The starting design was a 116-residue nanobody directed at a bacterial toxin of the ToxN/AbiQ family, from a type III toxin-antitoxin system.

Target sequence: MEKLNFYYVDFAYTNYLKNAEIEKRGVSRVPNMDYGVSRKRKFLCGVVLQVREMNYYVPVTSFKQQKPDNFLIQADNGQIVASLRFNYMFPVPKSALSLRSIDDEPDRAYRALLAQELRFCIKNQERIQYLAERTYKRVLLGKNPGLVANSCDFLLLEHKCQLWVTQNTDG

Starting nanobody: EVQLVESGGGQVETGGSLRLSCQASGSISGVLFYAWFRQRPGKEREFVATIIVGNGRTTYGSSVKGRFTISRDNAKSTVYLQMNSLKPEDTAVYYCYAATLKTSSWGQGTQVTVSS

Predicted starting complex, target first:
Amino acid sequence: MEKLNFYYVDFAYTNYLKNAEIEKRGVSRVPNMDYGVSRKRKFLCGVVLQVREMNYYVPVTSFKQQKPDNFLIQADNGQIVASLRFNYMFPVPKSALSLRSIDDEPDRAYRALLAQELRFCIKNQERIQYLAERTYKRVLLGKNPGLVANSCDFLLLEHKCQLWVTQNTDG
Amino acid sequence: EVQLVESGGGQVETGGSLRLSCQASGSISGVLFYAWFRQRPGKEREFVATIIVGNGRTTYGSSVKGRFTISRDNAKSTVYLQMNSLKPEDTAVYYCYAATLKTSSWGQGTQVTVSS
């Protein structure tokens, strides 16, 4: 599998997924991928899991507490600076992604932090991919109702992802 | 790999009932869920029902909820679709589906025809 990288996602696509979850569940767990508290655009890490030809991406968040279904990201000095929260991962088609290029980040301090985060993710890629798969199976198994309620509806979103591709690539 | 063989299709009158069976064989230990899909004449293949292997939880398409029931006999490796209160719009080829993490497997389909 390719090396992990950071990506932006098309807001039209994430809104499409959110609307599907709201229609079925009354609420969505697909994360808001617009600008956060820091006024920096939010981004994803992937590919963390491939399921039947669909690629999953996971939000990179500032949340720093260890949970059963996350992975803590360390800076070079060992400090926890971010996390990957696999219960919020979702499938994204290539047409809805654009590379979050670290070299294009104008803020020098933030560029250095992003480089450290990406390096740590790449170093731990096998662990990250294992955890993503574990979360996927735990959600499908459904034995933890809290986890299910706080996760994206993976099967629904896979169906919607496939429809999106058909609707946006049909000539 | 997983092989799926559907049976139980046929012709039935409006208001009638029919039970489809799907025999699964091969490498089935990795199957996460089974499903039924259908393709009505001139339409795209559409979701009908899902059953999760691990906990038996079921989900239904809106057009069949309350009329159709998916079930599974673990000992026989067989998935069933009980179809009650059938309507002409239920006329379709019905496909059994099995998903592992990596693969999708489809049956060849069985025709269901609901006459007026």
């Amino acid at each position: 599998m390719e090396k992990l990288n950071f990506y932006y996602v098309d807001f039209a696509y994430t809104n499409y997924l959110k609307n599907a979850e709201i229609e079925k569940r009354g609420v969505s767990r697909v994360p808001n991928m617009d600008y956060g508290v820091s006024r920096k655009r939010k981004f994803l890490c992937g590919v963390v899991l491939q399921v039947r030809e669909m690629n999953y991406y996971v939000p990179v968040t500032s949340f720093k507490q260890q949970k059963p279904d996350n992975f803590l990201i360390q800076a070079d000095n060992g400090q926890i600076v971010a996390s990957l929260r696999f219960n919020y991962m979702f499938p994204v088609p290539k047409s809805a992604l654009s590379l979050r290029s670290i070299d294009d980040e104008p803020d020098r301090a933030y560029r250095a932090l992003l480089a450290q985060e990406l390096r740590f993710c790449i170093k731990n890629q096998e662990r990250i991919q294992y955890l993503a798969e574990r979360t996927y199976k735990r959600v499908l198994l459904g034995k933890n109702p809290g986890l299910v309620a706080n996760s994206c509806d993976f099967l629904l979103l896979e169906h919607k992802c496939q429809l999106w591709v058909t609707q946006n690539t049909d000539g | 790999e997983v092989q799926l063989v559907e049976s139980g299709g046929g012709q039935v009158e409006t208001g009638g009932s029919l039970r489809l069976s799907c025999q699964a064989s091969g490498s089935i230990s990795g199957v996460l869920f089974y499903a039924w899909f259908r393709q009505r004449p001139g339409k795209e293949r559409e979701f009908v029902a899902t059953i999760i292997v691990g906990n038996g939880r079921t989900t239904y398409g809106s057009s069949v909820k309350g009329r159709f029931t998916i079930s599974r006999d673990n000992a026989k490796s067989t998935v069933y679709l009980q179809m009650n209160s059938l309507k002409p719009e239920d006329t379709a080829v019905y496909y059994c589906y099995a998903a592992t993490l990596k693969t999708s497997s489809w049956g060849q389909g069985t025709q269901v025809t609901v006459s007026s």

All three binding loops met the target (residues are numbered sequentially along each chain). In CDR1, Leu32 lay against target Leu140, and Phe33 against target Arg52 and Leu155. In CDR2, Asn55 hydrogen-bonded to the backbone of target Leu141. In CDR3, Ala99 rested on target Arg52, the backbones of Thr100 and Leu101 hydrogen-bonded to that residue, and Leu101 also contacted target Glu133 and Tyr136.

All structures and binding outcomes were computed, and none was tested experimentally. Each candidate was compared with the baseline, the best design up to that point.

## Candidate 1: positions 52 and 55

Once it carried leucine in place of Ile52 and serine in place of Asn55, the binder was predicted to bind more tightly. Binder Leu52, like the isoleucine, only grazed target Leu140 and Leu155. Ser55 formed a backbone-to-backbone hydrogen bond with target Leu141 and added contact with Gly142. The smaller side chain may have let the main chains approach, although neither replacement was tested alone. Both were carried forward.

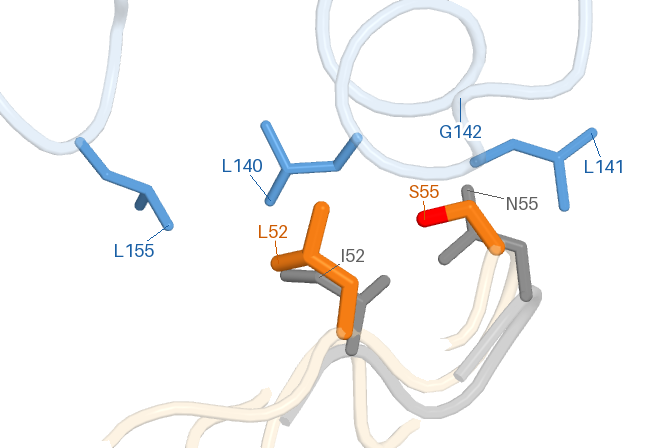
Binder Leu52 and Ser55 near target Leu140, Leu141, Gly142 and Leu155, with old side chains gray, new ones orange and target residues blue. Dashes in these pictures mark polar contacts in a single prediction; only those that persist from model to model count as bonds in the text.

## Candidate 2: positions 33 and 54

With histidine in place of Phe33 and valine in place of Gly54, predicted affinity rose. His33 kept the contact with target Leu155 but gave up Arg52. Val54 settled against target Leu141 and Lys143, which glycine had scarcely reached, and binder Arg57 gained contact with target Gly142. Added nonpolar packing plausibly helped, though the two effects could not be separated. Both replacements entered the baseline.

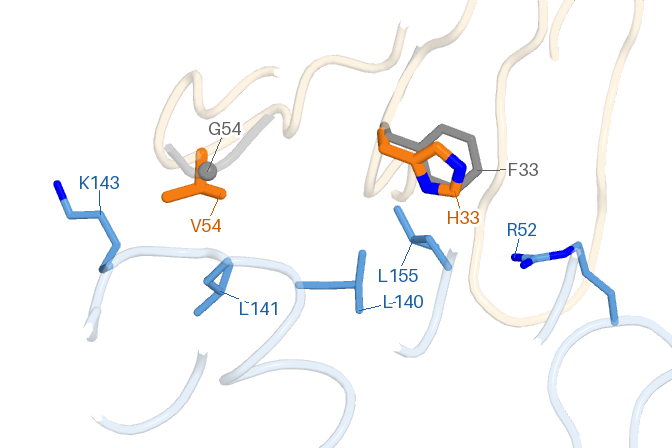
Binder His33 and Val54 with target Arg52, Leu140, Leu141, Lys143 and Leu155.

## Candidate 3: positions 32 and 55

The candidate with glycine in place of Leu32 and histidine in place of Ser55 was predicted to associate far less readily than the baseline. Leu32 had only brushed target Tyr136 and Leu140, whereas Ser55 had hydrogen-bonded to the target backbone at Leu141. No reliable bound arrangement emerged to show which change mattered, and both were dropped.

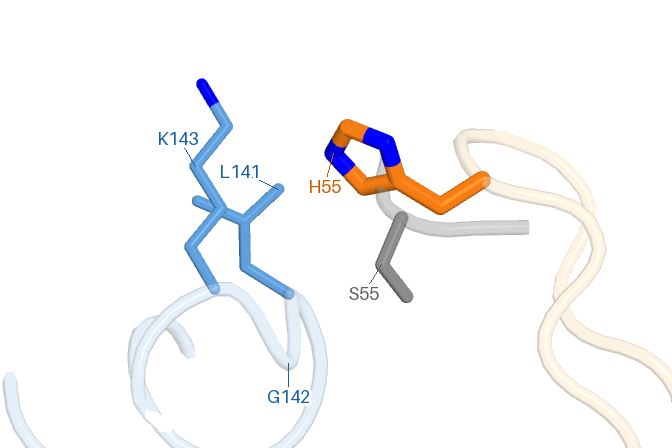
Histidine in place of binder Ser55, with target Leu141, Gly142 and Lys143.

## Candidate 4: position 55

The variant with only histidine in place of Ser55 was predicted to bind far worse. It too could not be placed confidently, so this replacement sufficed for a large loss even with Leu32 intact. Serine had fitted closely against target Leu141 and Gly142, where an imidazole ring probably lacked room. Serine was retained.

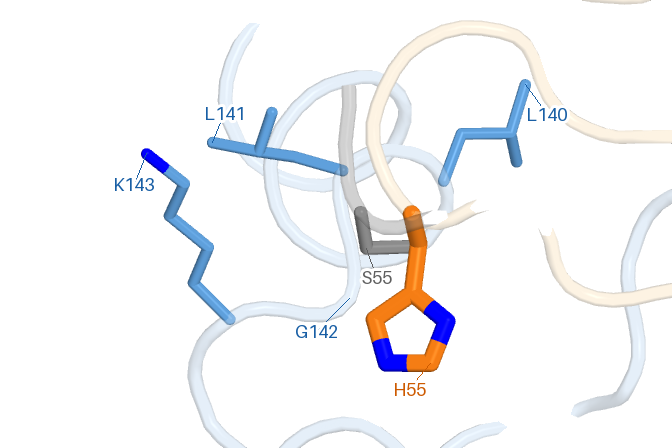
Histidine in place of binder Ser55, with target Leu140 through Lys143.

## Candidate 5: position 104

Given asparagine in place of Ser104, the binder was expected to bind less strongly. Asparagine leaned on target Arg52, which serine had hardly touched. The added contact did not itself explain the loss, though it may have disturbed an arginine already engaged by CDR3. The baseline stood.

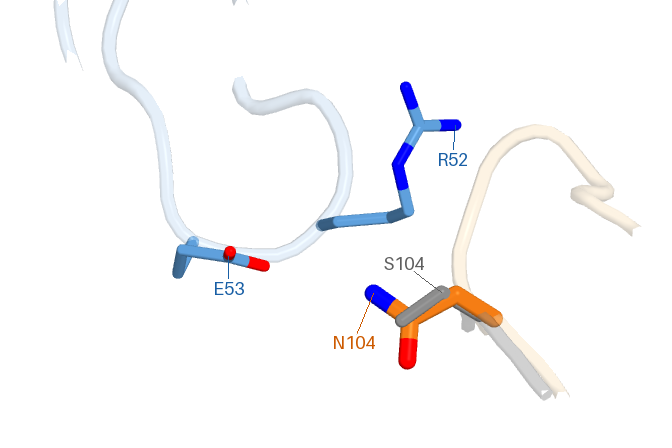
Asparagine in place of binder Ser104, with target Arg52 and Glu53.

## Candidate 6: position 100

Once phenylalanine stood in place of Thr100, the binder was predicted to bind far more loosely. The backbone hydrogen bond to target Arg52 survived, but binder Ala99 lost its packing against that arginine, and binder Arg57 its packing against target Gly142. Losses in two loops suggested that the bulky ring shifted how the nanobody sat. Threonine was kept.

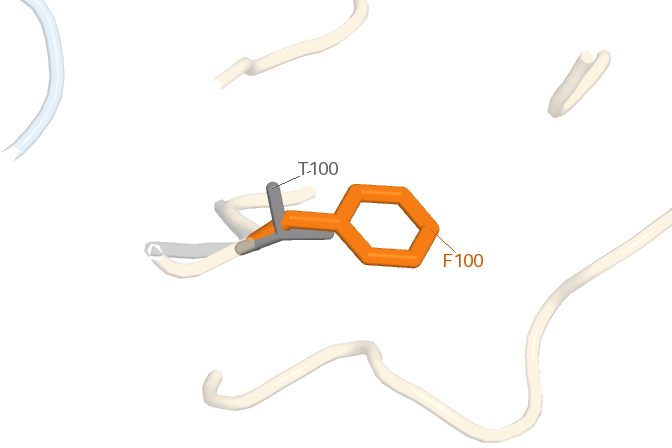
Phenylalanine in place of binder Thr100, with no target residue near enough to draw.

## Candidate 7: position 33

With aspartate in place of His33, predicted affinity fell sharply. Histidine had rested on target Leu155, while the variant had no dependable docking position. Both phenylalanine and histidine had offered that leucine a ring, and a short, charged carboxylate was presumably costly to bury there. Histidine stayed.

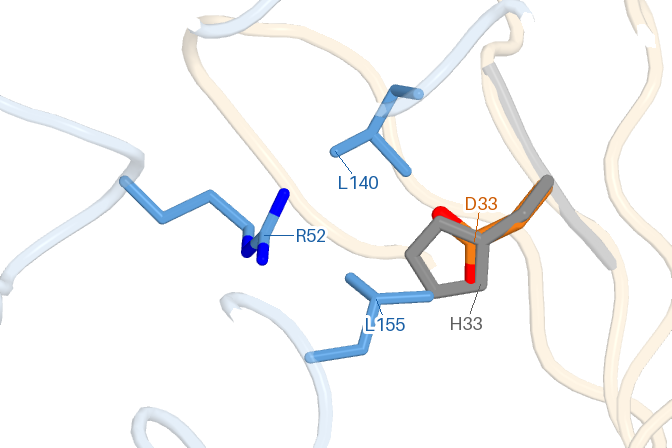
Aspartate in place of binder His33, laid onto the earlier design's pose, with target Arg52, Leu140 and Leu155.

## Candidate 8: positions 50 and 52

The candidate with aspartate in place of Thr50 and proline in place of Leu52 was modelled as associating far less readily. Thr50 had skimmed target Leu155, but Asp50 found no consistent partner, and proline reduced the packing on target Leu140 to a light touch. Binder Leu101 lost its backbone bond to target Arg52, and binder Arg57 and Ala99 lost their packing.

New interactions did not compensate: binder His33 hydrogen-bonded to the backbone of target Leu140, and binder Glu44 formed a salt bridge with target Lys160 and a hydrogen bond with Gln167. The pattern suggested a reoriented nanobody, and neither replacement was kept.

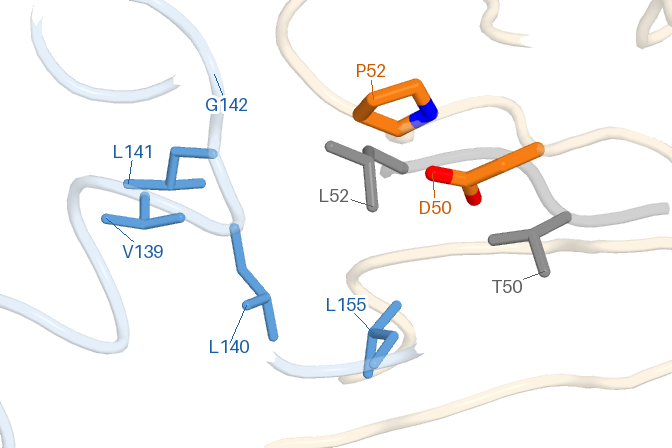
Binder Asp50 and Pro52 with target Val139 through Gly142 and Leu155.

## Candidate 9: positions 52 and 54

The variant with isoleucine in place of Leu52 and alanine in place of Val54 was predicted to bind far worse. Isoleucine still lay against target Leu140, but alanine lost target Lys143 and barely reached Leu141. Binder Ser55 also lost its main-chain pairing with target Leu141 and its contact with Gly142. This pointed toward position 54 without isolating it, and the baseline was unchanged.

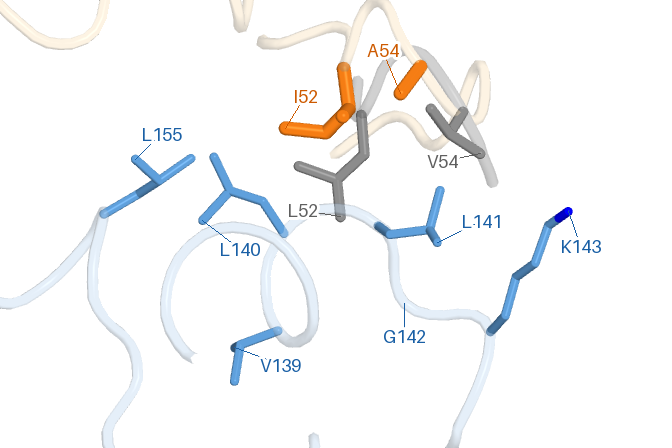
Binder Ile52 and Ala54 with target Val139 through Lys143 and Leu155.

## Candidate 10: position 99

Given glycine in place of Ala99, the binder was expected to bind more strongly. Alanine had pressed against target Arg52, whereas glycine only grazed it. Removing the methyl group may have given the arginine room, or let CDR3 relax into better hydrogen-bonding geometry. Gly99 joined the baseline.

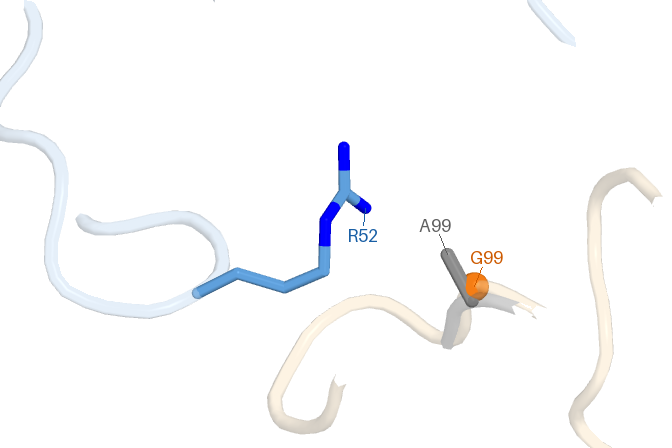
Glycine in place of binder Ala99, with target Arg52.

## Candidate 11: positions 103 and 104

Once it carried arginine in place of Thr103 and alanine in place of Ser104, the binder was predicted to bind about as before. Both positions remained in marginal contact with target Arg52, consistent with a location at the rim of the interface. The pair was not carried forward.

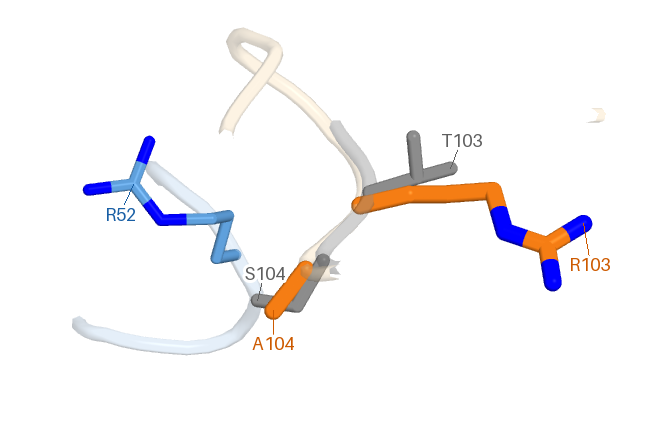
Binder Arg103 and Ala104 with target Arg52.

## Candidate 12: position 103

With tryptophan in place of Thr103, computed affinity went down. The indole, like threonine, hardly met target Arg52, so the contacts left the decline unexplained. Threonine remained.

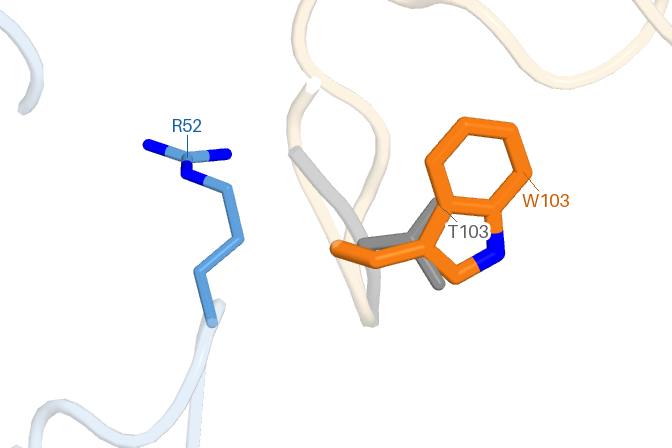
Tryptophan in place of binder Thr103, with target Arg52.

## Candidate 13: positions 100 and 101

The candidate with arginine in place of Thr100 and tryptophan in place of Leu101 was predicted to associate far less readily, and its placement was uncertain. Both original residues had bonded to target Arg52 through their backbones. The new arginine may have repelled that residue, or tryptophan may have overfilled the leucine's site at target Glu133 and Tyr136. Both were discarded.

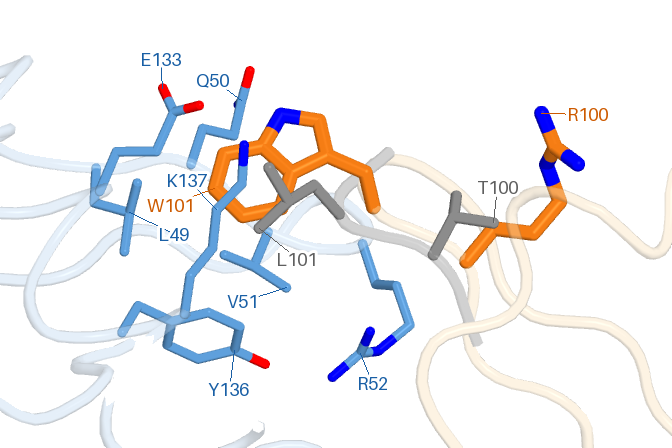
Binder Arg100 and Trp101 with target Leu49 through Arg52, Glu133, Tyr136 and Lys137.

## Candidate 14: positions 101 and 103

The variant with alanine in place of Leu101 and isoleucine in place of Thr103 was predicted to bind far worse, yielding no trustworthy complex. Alanine was probably too short to cover target Glu133 and Tyr136 as leucine had. Thr103 had been peripheral, but a cost from isoleucine could not be excluded. The baseline held.

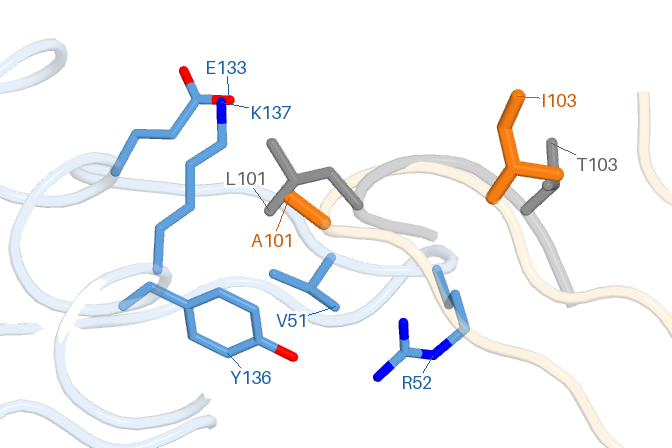
Binder Ala101 and Ile103 with target Val51, Arg52, Glu133, Tyr136 and Lys137.

## Candidate 15: position 104

Given tyrosine in place of Ser104, the binder was expected to bind far less strongly. Like asparagine, tyrosine turned a glancing contact with target Arg52 into direct packing. The penalty grew with side-chain size, while alanine had been tolerated alongside Arg103, which suggested crowding. Serine was retained.

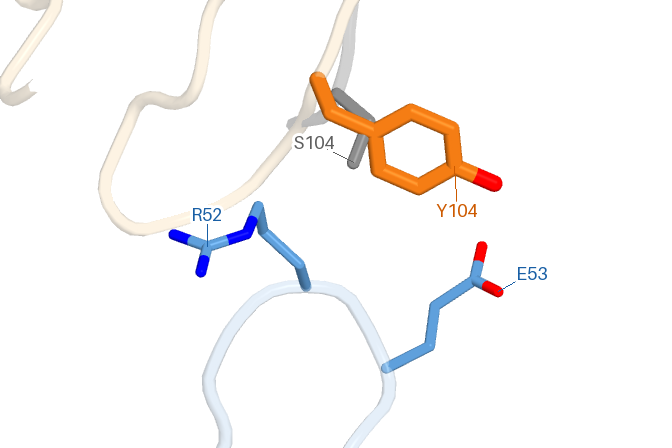
Tyrosine in place of binder Ser104, with target Arg52 and Glu53.

## Final design and target preferences

Candidate 10 was the best overall, with predicted binding far better than that of the starting design. Its replacements were Leu52, Ser55, His33, Val54 and Gly99.

Final sequence: EVQLVESGGGQVETGGSLRLSCQASGSISGVLHYAWFRQRPGKEREFVATILVVSGRTTYGSSVKGRFTISRDNAKSTVYLQMNSLKPEDTAVYYCYAGTLKTSSWGQGTQVTVSS

Its confidently modelled interface also included hydrogen bonds from binder Tyr97 to target Arg52 and from binder Arg57 to the backbone of target Gly142.

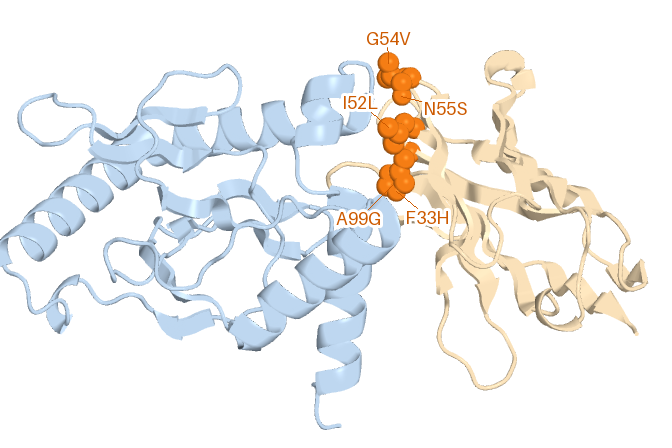
The final complex, with the target pale blue, the binder pale orange and side chains that differ from the start as orange spheres.

The predictions favored a binder that engaged two regions. Against target Leu140 through Lys143 and Leu155, they favored a ring at binder position 33, aliphatic side chains such as leucine at 52 and valine at 54, and a small serine at 55 that joined Arg57 in bonding to the target backbone. Around target Arg52, they favored hydrogen bonds from binder Tyr97 and the backbones of Thr100 and Leu101, with glycine at 99, a small residue at 104, and the leucine at 101 covering target Glu133 and Tyr136.

They disfavored aspartate at binder position 33, histidine at 55, large aromatics at 100 and 103, and added bulk at 104. Aspartate at 50, proline at 52, alanine at 54 and alanine or tryptophan at 101 also appeared in designs predicted to bind far worse, although each was tested only in a pair.